# Designing an antibody Fv against an Acidobacteriota SHSP domain-containing protein

Target, an SHSP domain-containing protein from unclassified Acidobacteriota: MPWDPVRDLLTMQGRLESLFGQATPGWVPPVDLVECRNRYVLTVELPGLAREDVTLEFGDQVLTIRGARPGETCEPERYQQLERGQGQFSRAFRFAAAVDATAVVADMRDGILTITVPKVATTVHHIEVS

Starting Fv, numbered sequentially along each chain: VH: EVQLVESGGGLMRPGGSLKLSCAASGFTISDYEMSWVRQTPEKRLEWVAYIKNPFNFKYYADTEKGRFTISRDNAKNTLYLQLSSLKIEDTAMYYCVRGEGKDQGLFYWGQGTSVTVSS VL: DIKMTQSPSSMYASLGERVTFTCKASQDLYNYVSWFQQRPGKSPKTLIYRASNLADGVPSRFSGSGSGQDYSLTISSLEYEDMGVYFCLQAKLLPYTFGGGTKLELK

All structures and outcomes here were computed rather than measured.

## Mutant 1

Heavy phenylalanine 55 was changed to isoleucine, and light leucine 93 to asparagine. Phe55, in CDR-H2, had nestled among target Arg51, Val54, Leu56, Ala106, Asp107, Met108 and Leu113, while Leu93, in CDR-L3, lay against target Asp100 and Val120.

The pair was predicted to diminish binding sharply, and the starting design remained the running best. No reliable bound structure emerged. Either replacement could have removed important nonpolar contact.

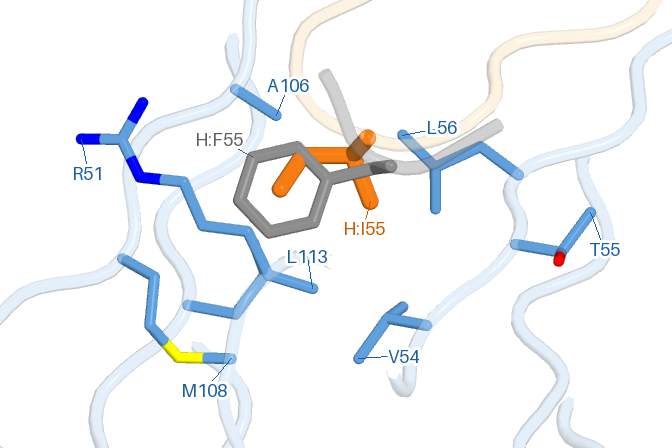
Heavy phenylalanine 55 to isoleucine near target Val54, Leu56, Met108 and Leu113, with the old side chain gray, the new one orange and target residues blue. Throughout, dashed lines are the polar contacts of just the one model drawn; the discussion ignores those that don't recur across predictions.

## Mutant 2

This mutant changed heavy isoleucine 29 to valine, heavy glycine 105 to proline and light lysine 92 to arginine. Only Lys92 had reached the target, grazing Asp100 and Thr102.

The predicted effect was positive, and all three entered the running best. Arg92 also brushed target Val120, and heavy Lys102 gained a hydrogen bond to target Thr102. Proline may have stiffened CDR-H3, but no replacement could be credited individually.

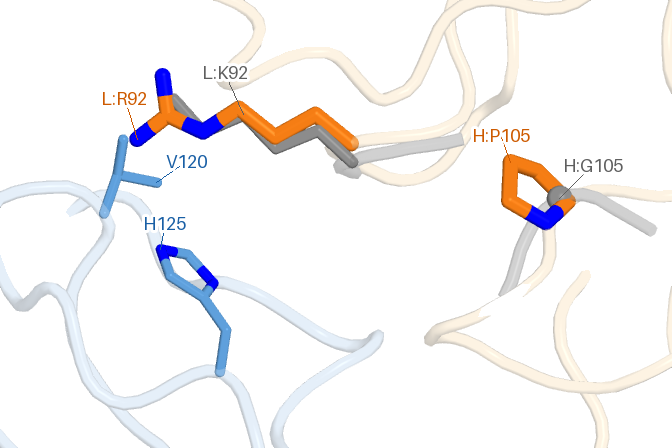
Light lysine 92 to arginine and heavy glycine 105 to proline, with target Val120 and His125.

## Mutant 3

Heavy phenylalanine 55, seated in its largely hydrophobic pocket, was changed to methionine alone.

The mutant was predicted to bind worse and was dropped. Methionine kept the backbone hydrogen bond to target Leu56 but lost target Ala106 and Asp107. A flexible chain probably filled the pocket less fully than a broad ring.

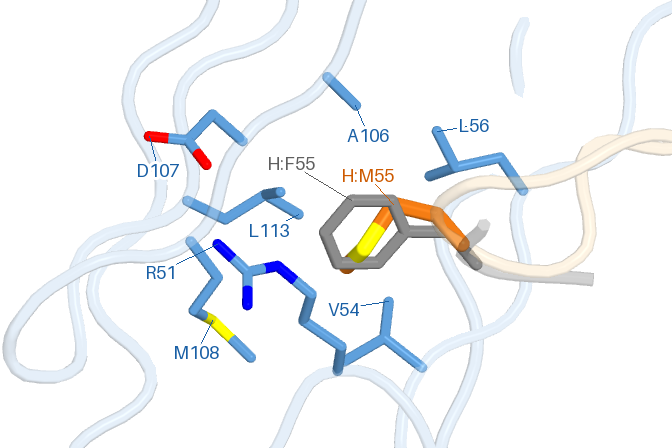
Heavy phenylalanine 55 to methionine, with target residues including Leu56, Ala106, Asp107 and Met108.

## Mutant 4

Heavy lysine 52 was changed to tyrosine, and heavy aspartate 103 to serine. Lys52 had only skimmed target Thr102, and Asp103 had no persistent contact.

These replacements were expected to reduce affinity greatly and were discarded. Neither new residue engaged the target, so direct contacts did little to explain the loss.

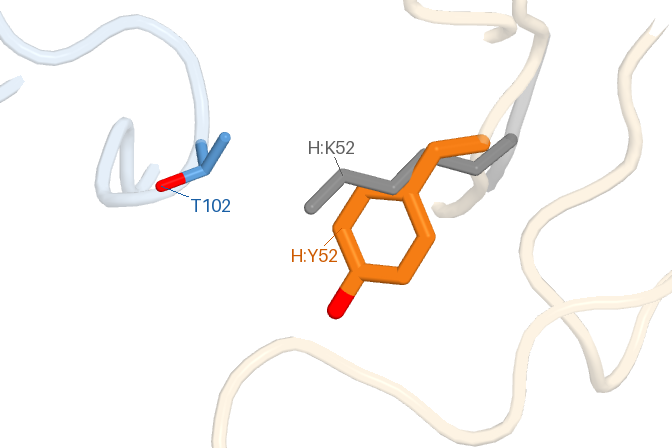
Heavy lysine 52 to tyrosine, with target Thr102.

## Mutant 5

Heavy valine 29, away from the interface, was returned to isoleucine. Light leucine 94, which rested on target Ala101 and Thr102, was changed to phenylalanine.

The combination was predicted to boost binding and became the running best. Phe94 met the same two residues, perhaps covering them more fully, although an indirect contribution from Ile29 could not be excluded.

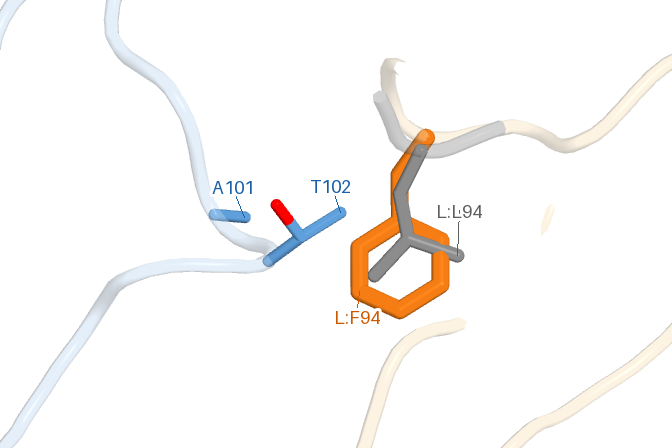
Light leucine 94 to phenylalanine, with target Ala101 and Thr102.

## Mutant 6

Heavy phenylalanine 57 was changed to leucine, and light tyrosine 30 to serine. Phe57 had lain across target Leu56, Phe58 and Val104, whereas Tyr30 made no lasting contact.

The predicted effect was negative, leaving the running best unchanged. Leu57 reached only target Leu56. Poorer coverage of this hydrophobic patch was a plausible cause, though Ser30 was not tested alone.

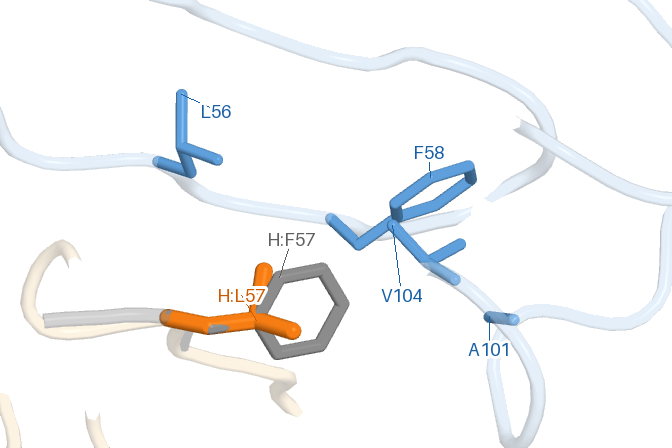
Heavy phenylalanine 57 to leucine, with target Leu56, Phe58, Ala101 and Val104.

## Mutant 7

The sole replacement was light leucine 93 to glutamine, at the contact with target Asp100 and Val120.

It was expected to reduce affinity and was not kept. Gln93 made only glancing contacts, light Phe94 lost target Ala101, and heavy Lys102 lost its hydrogen bond to target Thr102. New hydrogen bonds elsewhere apparently could not make up for leucine's nonpolar fit.

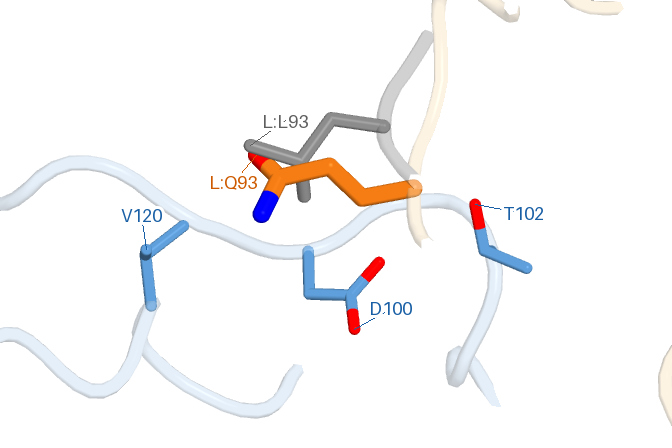
Light leucine 93 to glutamine, with target Asp100, Thr102 and Val120.

## Mutant 8

Here heavy phenylalanine 57 went to valine, light arginine 92 to phenylalanine and light phenylalanine 94 to tyrosine. Phe57 had covered target Leu56, Phe58 and Val104. Arg92 had brushed the region around target Asp100, and Phe94 had rested on target Ala101 and Thr102.

The mutant was predicted to bind much worse and was set aside. Val57 lost target Val104, Tyr94 lost target Ala101, and Phe92 grazed only target Asp100. Several small losses of packing may have added up.

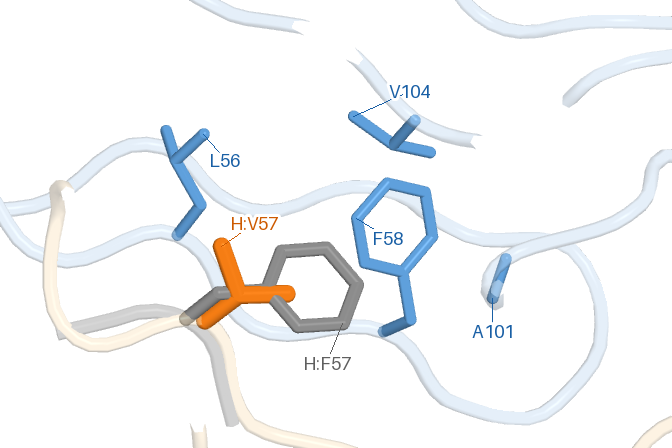
Heavy phenylalanine 57 to valine, with target Leu56, Phe58, Ala101 and Val104.

## Mutant 9

Heavy asparagine 56, which leaned on target Thr55, was changed to proline. Light phenylalanine 94, over target Ala101 and Thr102, was returned to leucine.

The predicted effect was strongly negative, and neither was retained. Leu94 held its contacts, but light Leu93 lost target Val120. Pro56 left target Thr55 and took over heavy Phe55's backbone hydrogen bond to target Leu56, suggesting a distorted CDR-H2.

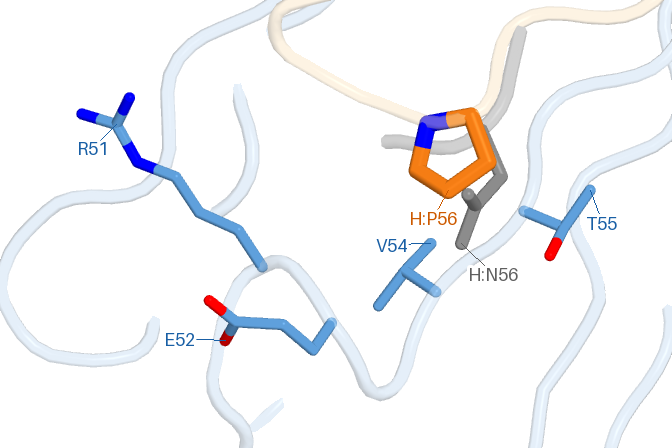
Heavy asparagine 56 to proline, with target Arg51, Glu52, Val54 and Thr55.

## Mutant 10

Heavy asparagine 56, beside target Thr55, was next changed to leucine alone.

This was predicted to diminish binding greatly, so asparagine stayed. The new residue formed a backbone hydrogen bond to target Leu56 but no longer packed against target Thr55, and light Phe94 lost both its partners. Such distant losses suggested that the whole Fv had shifted.

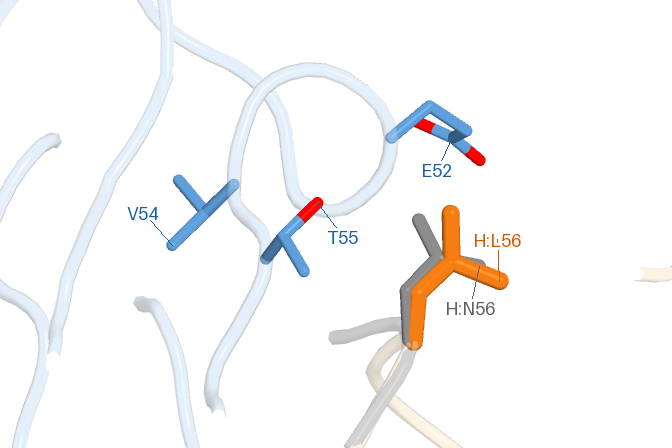
Heavy asparagine 56 to leucine, with target Glu52, Val54 and Thr55.

## Mutant 11

Three light residues changed: tyrosine 30 to serine, leucine 93 to phenylalanine and phenylalanine 94 to tyrosine. Tyr30 had no stable contact, Leu93 met target Asp100 and Val120, and Phe94 met target Ala101 and Thr102.

The set was expected to reduce affinity and was dropped. Tyr94 preserved its contacts, whereas Phe93 merely grazed target Thr102. Position 93 might therefore depend on shape as well as hydrophobicity, although the other replacements could have contributed.

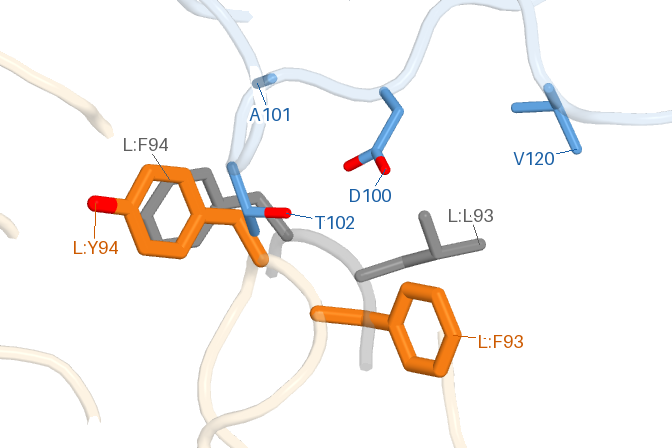
Light phenylalanine 94 to tyrosine and leucine 93 to phenylalanine, with target Asp100, Ala101, Thr102 and Val120.

## Mutant 12

Heavy tyrosine 59 was changed to glutamine, and light leucine 93 to glycine. Tyr59 had spanned target Phe58, Gly59 and Ala101, and Leu93 had adjoined target Asp100 and Val120.

The mutant was predicted to bind far worse, and the running best stood. Gln59 hydrogen-bonded to the backbone of target Ala101 but packed only against target Phe58, while Gly93 lost both of leucine's partners. One polar bond probably could not offset so much lost surface.

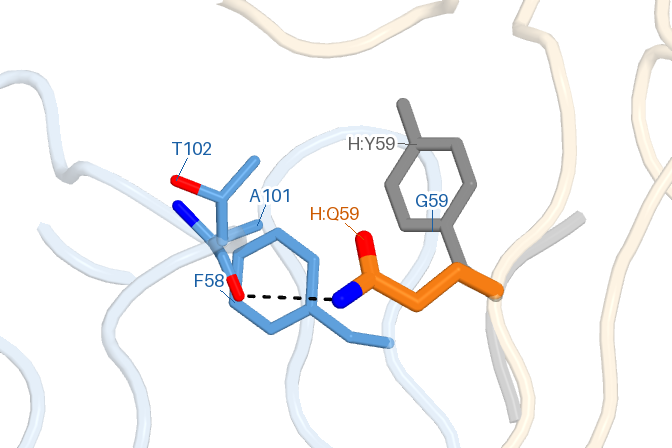
Heavy tyrosine 59 to glutamine, with target Phe58, Gly59, Ala101 and Thr102.

## Mutant 13

Heavy asparagine 56, the neighbor of target Thr55, was changed to isoleucine.

A large negative effect was predicted, and the replacement was rejected. Ile56 kept target Thr55, but the backbone hydrogen bond to target Leu56 moved to it from heavy Phe55, and light Phe94 lost target Ala101. Taken with proline and leucine, this suggested that asparagine's polarity or backbone preferences helped hold the loop in register.

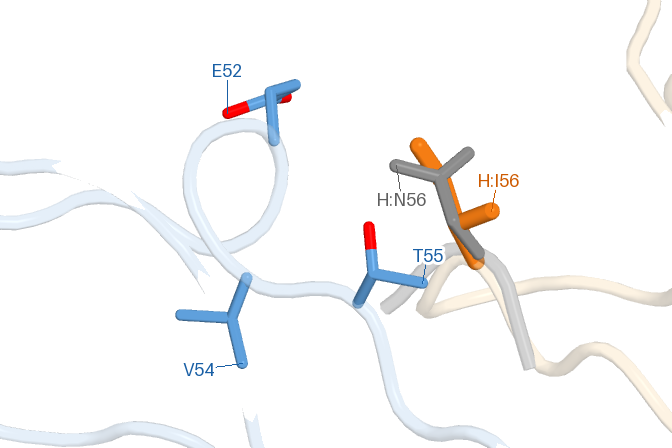
Heavy asparagine 56 to isoleucine, with target Glu52, Val54 and Thr55.

## Mutant 14

Heavy phenylalanine 107, a CDR-H3 residue with no sustained target contact, was changed to tyrosine.

The replacement was expected to enhance affinity and joined the running best. Tyr107 also stayed clear of the target, so contacts did not explain the gain.

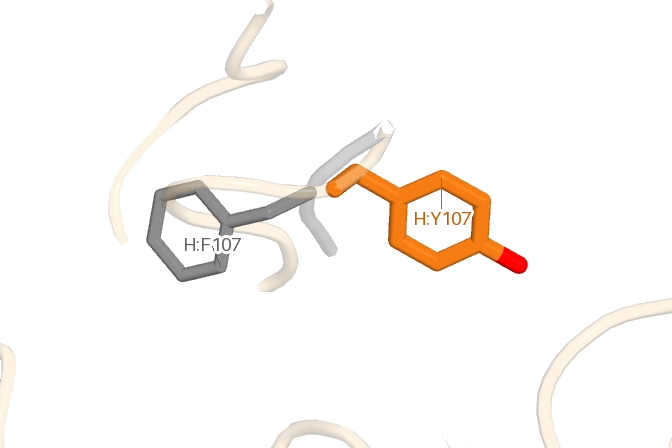
Heavy phenylalanine 107 to tyrosine, with no target residue near enough to draw.

## Mutant 15

Three heavy residues changed: lysine 58 to glutamate, tyrosine 59 to tryptophan and lysine 102 to glutamine. Lys58 had lain against target Thr55 and Glu57, Tyr59 against target Phe58, Gly59 and Ala101, and Lys102 had hydrogen-bonded to target Thr102.

Together they were predicted to diminish binding and were not adopted. Gln102 kept its bond, and salt bridges linked Glu58 to target Arg66 and light Arg92 to target Asp100. However, Glu58 sat near the like-charged target Glu57, and Trp59 retained only target Phe58. Repulsion and lost packing may have outweighed the gains.

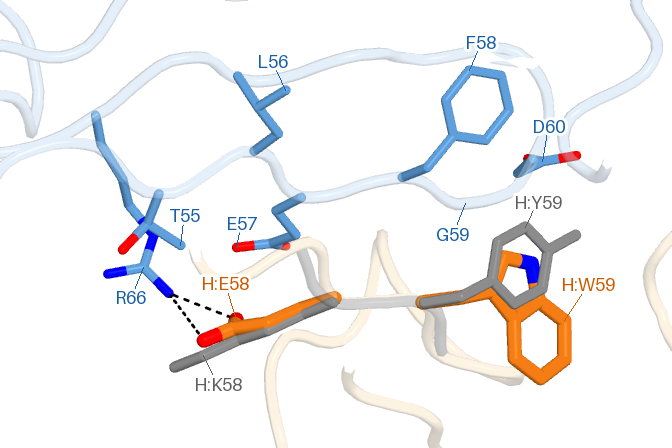
Heavy lysine 58 to glutamate and tyrosine 59 to tryptophan, with target residues including Glu57, Phe58 and Arg66.

## What the predictions favored

Mutant 14 was the overall best and was predicted to bind far better than the start. It carried heavy Pro105 and Tyr107, and light Arg92 and Phe94.

Final sequence: VH: EVQLVESGGGLMRPGGSLKLSCAASGFTISDYEMSWVRQTPEKRLEWVAYIKNPFNFKYYADTEKGRFTISRDNAKNTLYLQLSSLKIEDTAMYYCVRGEGKDQPLYYWGQGTSVTVSS VL: DIKMTQSPSSMYASLGERVTFTCKASQDLYNYVSWFQQRPGKSPKTLIYRASNLADGVPSRFSGSGSGQDYSLTISSLEYEDMGVYFCLQARLFPYTFGGGTKLELK

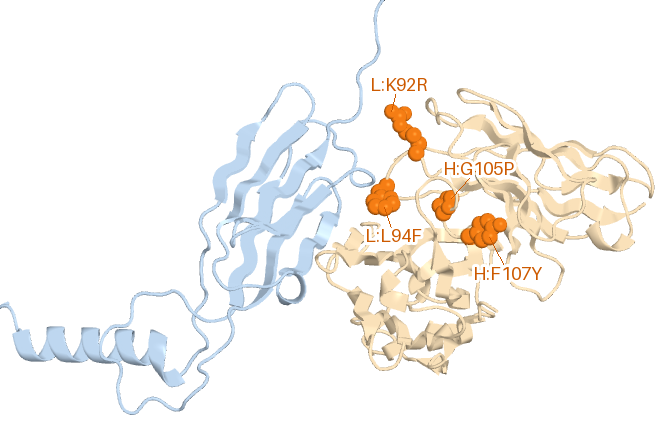
The final complex, with the target pale blue, the binder pale orange and side chains differing from the start as orange spheres.

The predictions favored a CDR-H2 paired with the target's strand, through backbone hydrogen bonds from heavy Phe55, Lys58 and Tyr60 to target Leu56 and Phe58. Phenylalanine suited the pocket at heavy 55. Heavy 56 called for asparagine, which in the final model hydrogen-bonded to the backbone of target Val54. Combined replacements pointed less firmly to phenylalanine at heavy 57, lysine at heavy 58 and tyrosine at heavy 59.

On the adjoining patch, the models preferred light Leu93 against target Asp100 and Val120, and probably light Phe94 over target Ala101 and Thr102. Heavy Lys102 added a hydrogen bond to target Thr102, and heavy Lys65 a salt bridge to target Asp60.

The predictions argued against nonpolar residues at heavy 56, smaller side chains on the hydrophobic patches, glutamine at light 93 and, tentatively, negative charge beside target Glu57.